# Redesigning an antibody against a STAS-like domain protein

The target was a STAS-like domain-containing protein from Gammaproteobacteria, and the binder was an antibody Fv. Every structure and outcome here was computed, and none was checked by experiment.

Target sequence: MNTIKVFELSGKNAVSIQGGRKLHEKIKDDLLAGRSVELDFEGVKIFASPFFNSSIGVFIKDIPIQTLMQRLEVKNLEQNGKELLNHVIDNAIRYYKSEGSIKNAFDEDPSEH

Starting design: VH: QVQLKQSDAELVKPGASVKISCKASGYASDGFNFHWVKQKPEQGLDWIGYIALFIGFIKYNEKFKDKVTLTADKSSSTASMHLNSLTSEDSAVYFCKRNEGGTAYWGQGTTLTVSS VL: DILMTQSHKFMSTSVGDRVSITCKASQDVGDDVAWYQQKPGRSPKVLIYSASNRQTGVPDRFTGSGSGTDFTLTISNVQSEDLTDYFCQQYGNHQETFGVGTKLELK

Predicted starting complex, target first:
């Protein structure tokens, strides 16, 4: 199991899309290959949705939530960070379910040829 | 589709504690939050809180934080609600609920009767 | 806490009528409102989600409208099985709140 110290990537503030993309790139190959990853948030104090969306939320497109829950462990995340991450994941599930419906409609529309 | 099966009705004495369970089954689930709702006929529906299985997060409605403890077991897909120090005000139907893709799935409800 | 206020606890109607049940949020909730039907002894049933989206299997006579703070459930051509309870609910901030409900009954 690979443990990533998020503080070493983002510092105290886990808030930016770019910071989230850095974390995503660090973990995507392991998670997509079926390996477990642990994220350690010790020292990280400020959180925003762009960071969690670009680091973790985007996995919902390709990985079912039950599978993601089995592969991805999170520790030392403060309560407000936990709540925000949960919100981001819930929104991602709703978003990608809606996107799937839209993609199916567009895939069946011959007028786009 | 989600099926939520709740434990049977309870008749208990004031001052006791009770555990109400909710087991999820029969789905390729995308949901990971269990919500709990209290219903009394004259008072409508009160949201109690939720437990998030992925991150281990629990949020309580402030009204219930001293009455209720939420727990969950990932391996059995079972959420439980523990109510303590029961009074007649706790007599109600309690529902578990999971939100899925813009809609919600509800358990059948568990009737709790607190009677001296 | 976001309060969801249904202005009428009871509404009287006749089969075939059109009725509108209103719900007001104390703060802007966007479109994050659901409408439920509940029959005695049963669990709530989702009729409308996201303010205006009809749940699969719900008859066309049920429509939802509104956004922000003011929401309406409209039942056209009321049927006898519609004479039951209706609730609004907001779900926009992970704290869910419900209206007290409106009982639709025969005039």
């Amino acid at each position: 199991m690979n443990t990533i110290k998020v503080f070493e990537l983002s510092g105290k503030n886990a808030v930016s899309i770019q910071g989230g993309r850095k974390l995503h790139e660090k973990i995507k190959d392991d998670l997509l290959a079926g390996r477990s990853v642990e994220l350690d948030f010790e020292g990280v104090k400020i959180f925003a949705s762009p960071f969690f969306n670009s680091s973790i939320g985007v996995f919902i497109k390709d990985i079912p939530i039950q599978t993601l829950m089995q592969r991805l462990e999170v520790k030392n995340l403060e309560q407000n960070g936990k709540e925000l991450l949960n919100h981001v994941i819930d929104n991602a599930i709703r978003y990608y379910k809606s996107e799937g419906s839209i993609k199916n409609a567009f895939d069946e529309d011959p007028s786009e040829h | 589709q989600v099926q939520l099966k709740q434990s049977d009705a309870e008749l208990v004495k004031p001052g006791a504690s009770v555990k109400i369970s909710c087991k999820a089954s029969g789905y390729a689930s995308d949901g990971f939050n269990f919500h709990w709702v209290k219903q009394k006929p004259e008072q409508g529906l009160d949201w109690i809180g939720y437990i998030a299985l992925f991150i281990g997060f629990i949020k309580y409605n402030e009204k219930f934080k001293d009455k209720v403890t939420l727990t969950a077991d990932k391996s059995s897909s079972t959420a439980s609600m523990h109510l303590n120090s029961l009074t007649s005000e706790d007599s109600a139907v309690y529902f578990c609920k999971r939100n899925e893709g813009g809609t919600a799935y509800w358990g059948q409800g568990t009737t709790l009767t607190v009677s001296s | 806490d976001i309060l969801m206020t249904q202005s009428h606890k009871f509404m009287s109607t006749s089969v075939g009528d059109r009725v509108s049940i209103t719900c007001k949020a104390s703060q802007d909730v966007g479109d994050d409102v659901a409408w439920y039907q509940q029959k005695p002894g049963r669990s709530p049933k989702v009729l409308i989600y996201s303010a205006s989206n009809r749940q699969t299997g719900v008859p066309d006579r049920f429509t939802g409208s509104g956004s922000g703070t003011d929401f309406t459930l409209t039942i056209s051509n009321v049927q006898s099985e519609d004479l039951t309870d209706y609730f609004c609910q907001q779900y926009g901030n992970h704290q869910e709140t419900f209206g007290v409900g409106t009982k639709l009954e025969l005039k």

Numbering runs sequentially along each chain. Antibody residues are marked heavy or light, and all others are the target's.

The starting design sat on a mostly helical face of the target. In CDR-H2, heavy L53 and F54 covered a hydrophobic patch around M69, while heavy I55 and F57 lay near K82. Heavy Y50 hydrogen-bonded to N86, and heavy K59 formed a salt bridge with E83. Heavy F32 in CDR-H1 and light H94 in CDR-L3 also met the target.

Design 1 made the change heavy F54A, removing a ring that rested on L68, M69, L72 and I89. The predicted effect on binding was strongly negative, and the antibody could not be placed reliably. Alanine was probably too small to cover this hydrophobic patch.

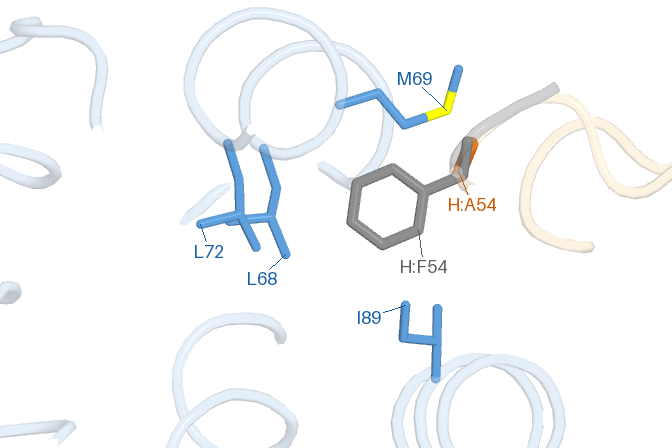
Heavy F54A beside target L68, M69, L72 and I89, with the old side chain gray, the new one orange and the target's residues blue. Each close-up shows one of several predicted models, with close polar atoms joined by dashes; the text goes by what most predictions agree on, which may be fewer bonds.

Design 2 tried heavy S29A+D30Y+N33Y+F54V. Heavy F54 filled its patch, while the other old residues only grazed the target: heavy S29 at I65 and Q66, heavy D30 at I65 and I93, and heavy N33 at N86 and D90. My guess from the prediction was that binding weakened sharply. No dependable pose emerged. Losing the ring was a plausible cause, though not isolated here.

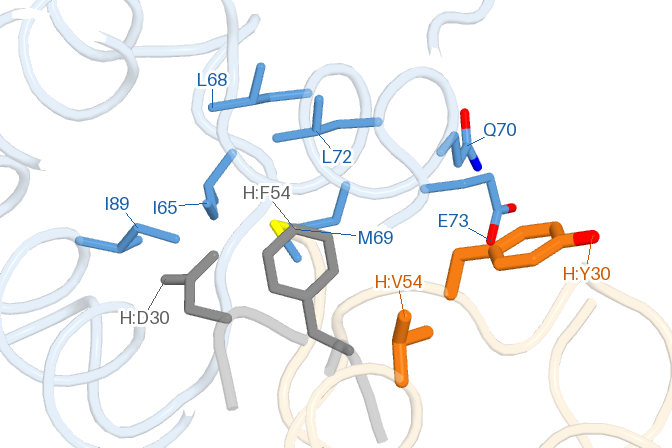
Heavy F54V and D30Y near target I65, L68, M69, L72 and I89.

Design 3 tried heavy N99L in CDR-H3, where the asparagine had no consistent target contact. The likely effect, as modelled, was that binding got neither stronger nor weaker. Leucine also stayed clear of the target, and the change was not kept.

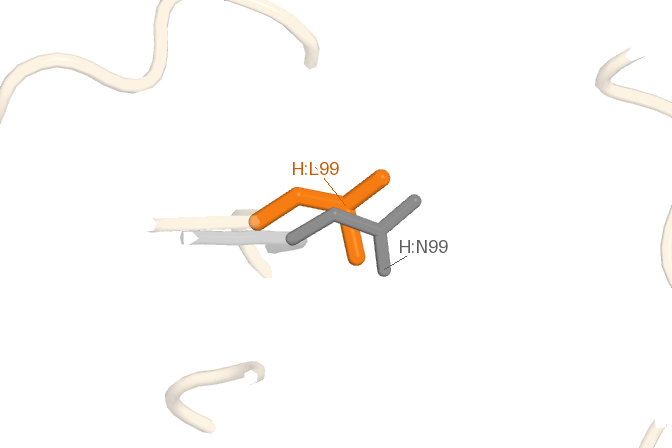
Heavy N99L, with no target residue close enough to draw.

Design 4 tested heavy F54V alone, again replacing the ring over L68, M69, L72 and I89. The computed effect on binding was strongly negative, with no trustworthy pose. Valine is hydrophobic but short, so the patch seemed to need reach and bulk too. This change alone could account for design 2.

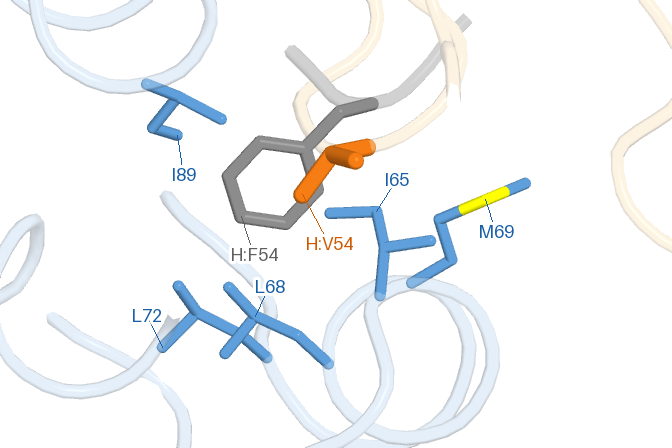
Heavy F54V beside target I65, L68, M69, L72 and I89.

Design 5 made heavy F57D, replacing a ring that lay along Q79, K82 and E83. Binding was expected to weaken greatly, and the pose became uncertain. Aspartate gave up the ring's surface and may have been repelled by E83, despite the positive K82 nearby.

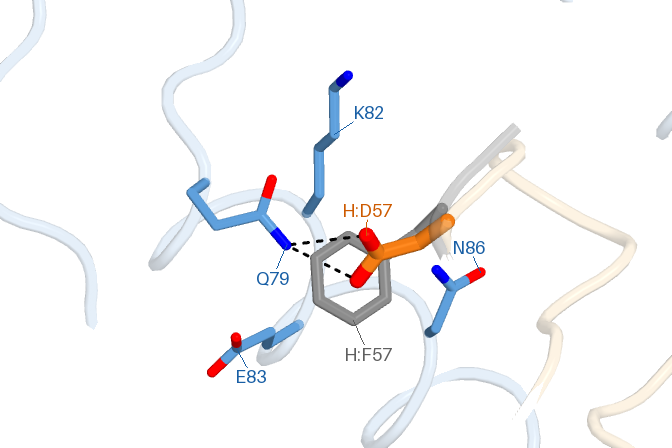
Heavy F57D beside target Q79, K82, E83 and N86.

Design 6 combined heavy Y50L+A52V+I55L+F57D. Heavy Y50 hydrogen-bonded to N86, which heavy A52 brushed. Heavy I55 leaned on V74, K82 and L85, and heavy F57 on Q79, K82 and E83. The predicted result was much weaker binding, without a settled pose. Heavy F57D had done as much alone, so the other changes could not be judged.

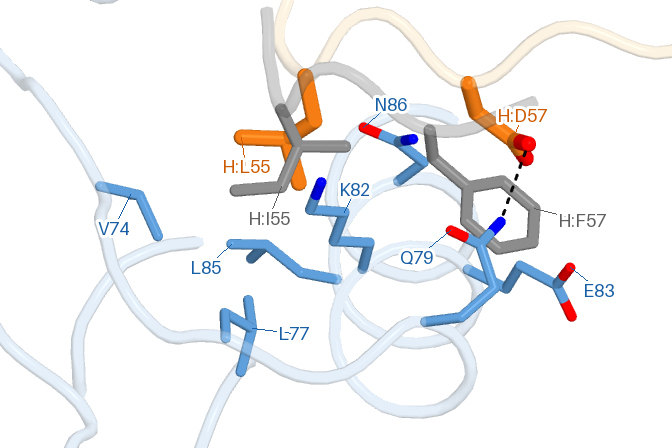
Heavy I55L and F57D near target V74, Q79, K82, E83 and L85.

Design 7 paired heavy D30M+F54S. The aspartate skimmed I65 and I93, and the phenylalanine covered the patch around M69. The modelled effect on binding was strongly negative, and no reliable placement was found. Small, polar serine probably left the patch uncovered, as alanine and valine seemed to.

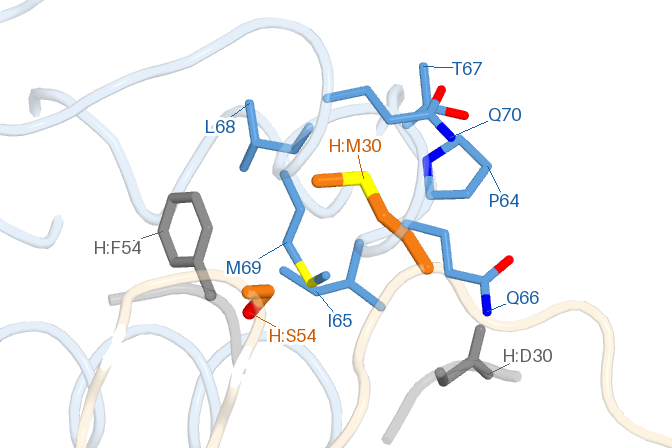
Heavy F54S and D30M, laid onto the earlier design's pose, near target I65, Q66, L68 and M69.

Design 8 tried heavy Y27Q+Y50L+F57A+E100T. Heavy Y27 and E100 had no regular contacts, heavy Y50 bonded to N86, and heavy F57 lay along Q79, K82 and E83. The prediction was that binding stayed about the same, so the starting design remained the best so far. Heavy A57 met K82 and N86, heavy L50 only grazed N86, and heavy T100 brushed K97. The heavy K59 salt bridge disappeared, but heavy I55 reached I89 and the heavy I58 backbone bonded to Q79. Tolerance of alanine here suggested that aspartate's charge had mattered more than the missing ring.

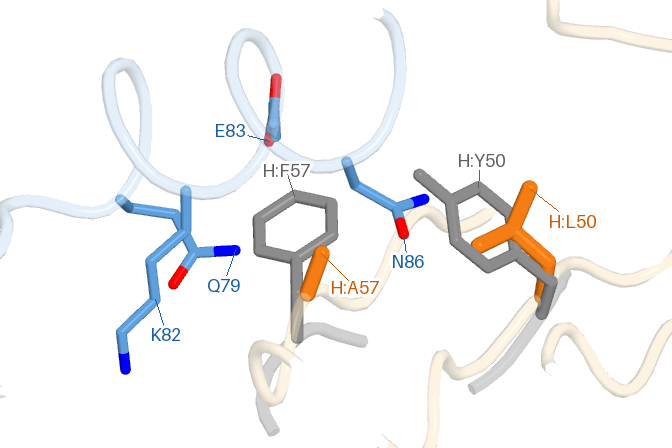
Heavy F57A and Y50L near target Q79, K82, E83 and N86.

Design 9 combined heavy S29T+F32L+A104Q with light H94L. Heavy S29 grazed I65 and Q66, heavy F32 pressed against I65, N86, I89 and I93, and heavy A104 had no steady contact. Light H94 touched and hydrogen-bonded to H87. The predicted effect was stronger binding, and this became the best design so far. Heavy T29 brushed Q66, and the other new residues made no lasting contact. However, heavy F54 gained I65, heavy F57 gained N86, and the heavy I58 backbone bonded to Q79. CDR-H2 may have settled more closely, but no single change could be credited.

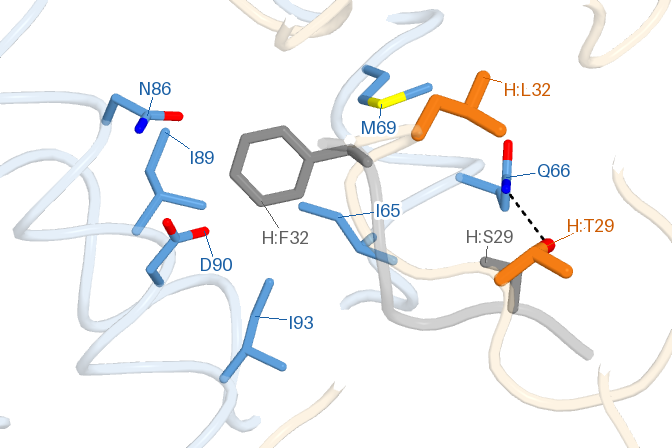
Heavy F32L and S29T near target I65, Q66, N86, I89 and I93.

Design 10 added heavy A52N+F57Y. The alanine just reached N86, and the phenylalanine lay against Q79, K82, E83 and N86. The predicted effect on binding was positive, and both changes were kept. Heavy N52 hydrogen-bonded to N86 and heavy Y57 to E83. The light Y91 backbone bonded to R94 and light L94 met D90, although the heavy I58 bond and heavy K59 salt bridge were lost. Neutral polar groups probably suited this polar stretch, but neither change was tested alone.

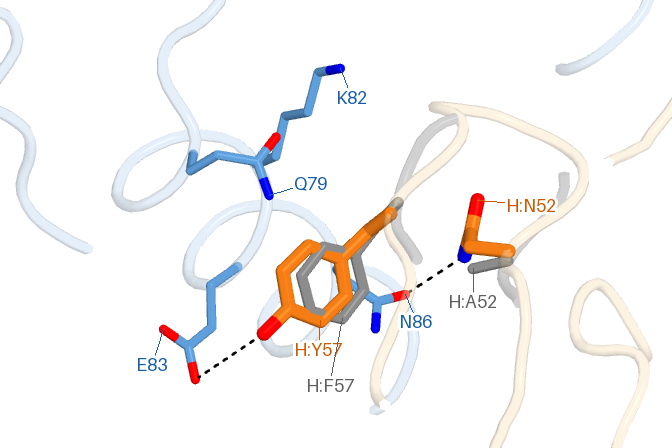
Heavy F57Y and A52N beside target Q79, K82, E83 and N86.

Design 11 tried heavy D30W. By now the aspartate touched I93 and formed a salt bridge with K97. My reading of the prediction was that binding was essentially unchanged, and the change was dropped. Tryptophan spread over I93, Y96 and K97, perhaps just offsetting the lost salt bridge and heavy F54's lost contact with L68.

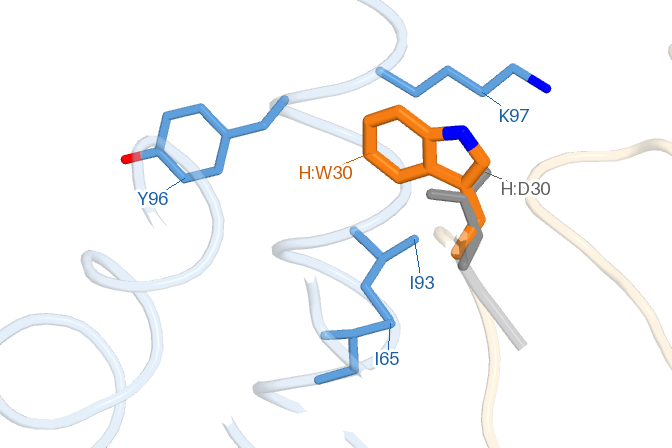
Heavy D30W near target I65, I93, Y96 and K97.

Design 12 paired heavy L32I+Y57I. The leucine now rested on I65, while the tyrosine lay along K82, E83 and N86 and bonded to E83. The expected effect was that binding got much weaker. Yet heavy I32 reached I65, M69 and I89, and heavy I57 touched Q79, K82, E83 and N86. The tyrosine's hydrogen bond went, as did heavy I55's contact with N86 and a salt bridge from heavy K74 to E73, but other polar contacts formed. The contacts did not clearly explain so large a drop.

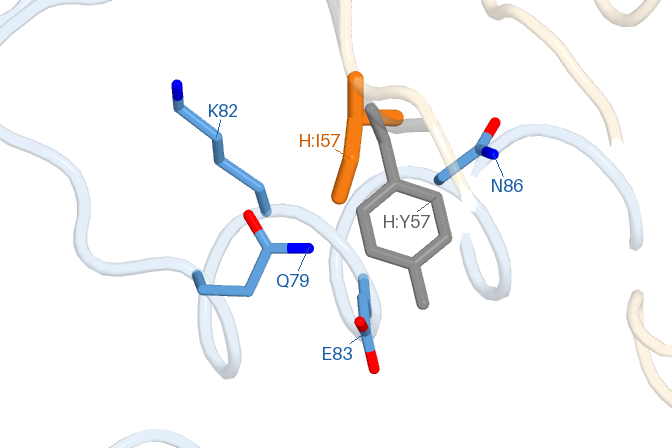
Heavy Y57I beside target Q79, K82, E83 and N86.

Design 13 returned to heavy N99L, where the asparagine still had no consistent contact. The computed effect on binding was positive, making this the best design so far. Leucine made no steady contact either. Heavy L32 gained I93, while heavy N52 fitted less snugly against N86 and heavy I55 lost V74. The benefit was presumably indirect and, given design 3, dependent on the intervening changes.

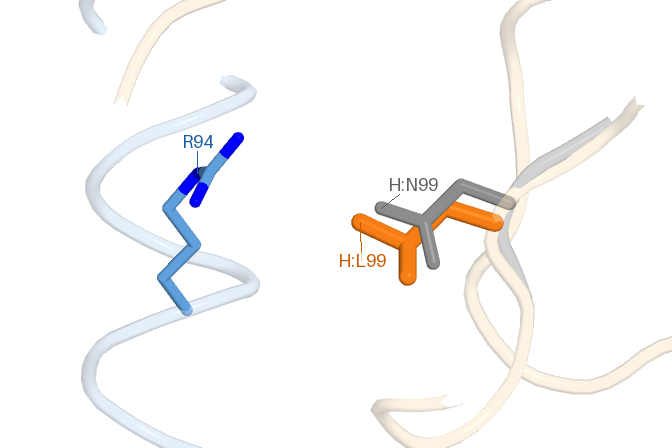
Heavy N99L near target R94.

Design 14 made heavy N33H, where the asparagine only brushed N86. The prediction was that binding strengthened greatly, and the change was kept. Histidine hydrogen-bonded to N86, and neighbouring heavy L32 gained M69. The larger side chain probably reached a partner that asparagine could not hold steadily.

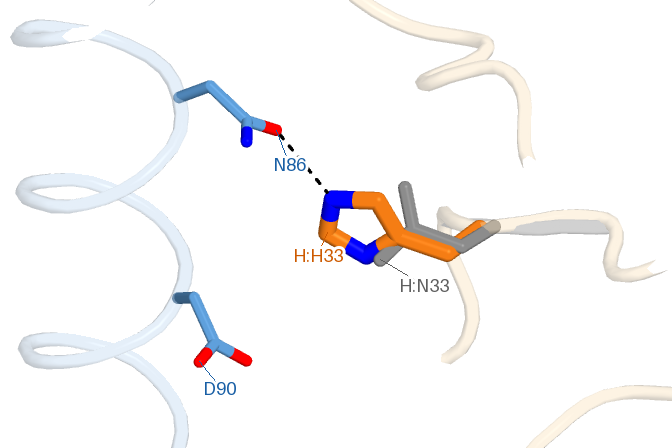
Heavy N33H beside target N86 and D90.

Design 15 tried heavy T29I+G102N. The threonine skimmed I65 and Q66, and the glycine skimmed K97. Binding was expected to get neither stronger nor weaker, and neither change was kept. Heavy I29 stayed peripheral, while heavy N102 met K97 and the heavy G101 backbone bonded to it. Contacts with this flexible lysine apparently added little.

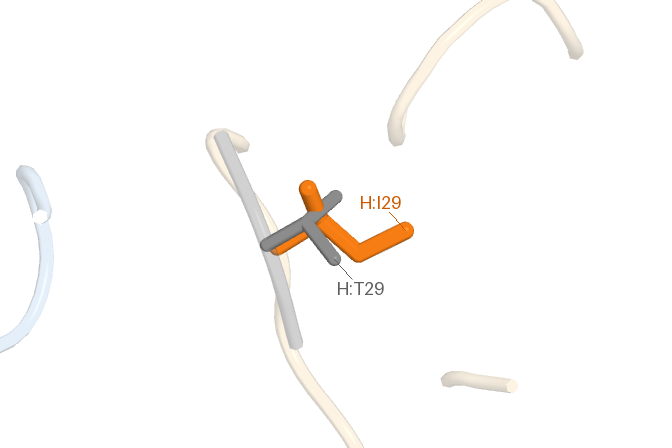
Heavy T29I, with no target residue close enough to draw.

Design 16 made heavy Y50H, replacing a tyrosine that hydrogen-bonded to N86. The modelled effect on binding was negative. Histidine kept the bond, but heavy L32 lost M69. The smaller ring may have shifted the neighbouring loops, although leucine had been tolerated here among design 8's changes.

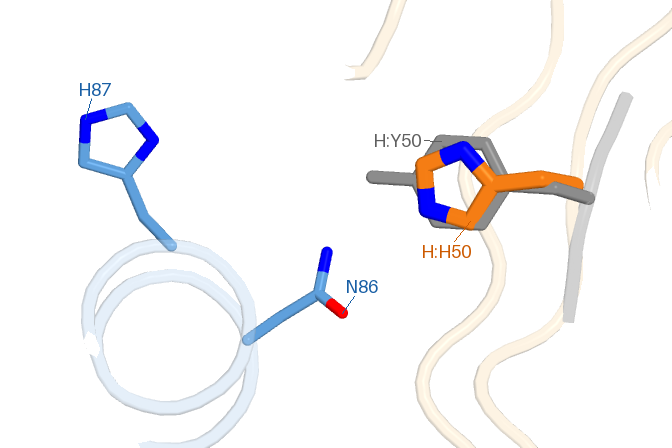
Heavy Y50H beside target N86 and H87.

Design 17 made heavy I55Q, where the isoleucine nestled against K82, L85 and N86. My guess from the prediction was that binding weakened sharply, as no credible pose remained. A polar amide probably fitted poorly against L85 and the carbon chain of K82.

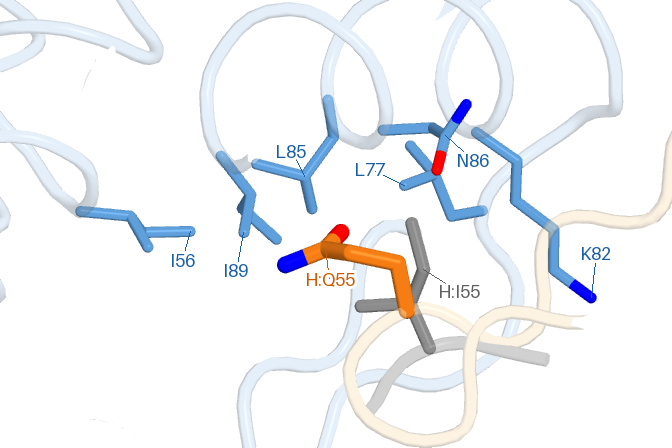
Heavy I55Q, laid onto the earlier design's pose, near target K82, L85, N86 and I89.

Design 14 was the best overall, with a confidently modelled interface and far better predicted binding than the start. It carried heavy S29T+F32L+N33H+A52N+F57Y+N99L+A104Q and light H94L.

Final design: VH: QVQLKQSDAELVKPGASVKISCKASGYATDGLHFHWVKQKPEQGLDWIGYINLFIGYIKYNEKFKDKVTLTADKSSSTASMHLNSLTSEDSAVYFCKRLEGGTQYWGQGTTLTVSS VL: DILMTQSHKFMSTSVGDRVSITCKASQDVGDDVAWYQQKPGRSPKVLIYSASNRQTGVPDRFTGSGSGTDFTLTISNVQSEDLTDYFCQQYGNLQETFGVGTKLELK

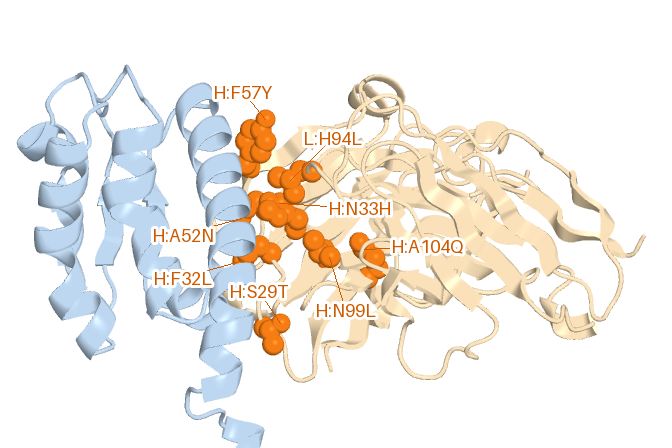
The final complex, with the target pale blue, the binder pale orange and side chains that differ from the start as orange spheres.

For this target, the predictions favor a hydrophobic core beside a polar network. The core had the large ring of heavy F54 over I65, L68, M69, L72 and I89, flanked by heavy L32 and L53, with heavy I55 against L85. N86 took hydrogen bonds from heavy H33, Y50 and N52, with the histidine giving the clearest single predicted gain. Heavy Y57 suited the stretch from Q79 to N86, and heavy L99 helped without direct contact once other changes were in place. At the edges, heavy K74 paired with E73, light D32 paired with R94, and light L94 touched D90.

The predictions argue against small residues at heavy 54, glutamine at heavy 55, aspartate at heavy 57, histidine at heavy 50 and the pairing of isoleucines at heavy 32 and 57. They show little reward for extra contacts near K97.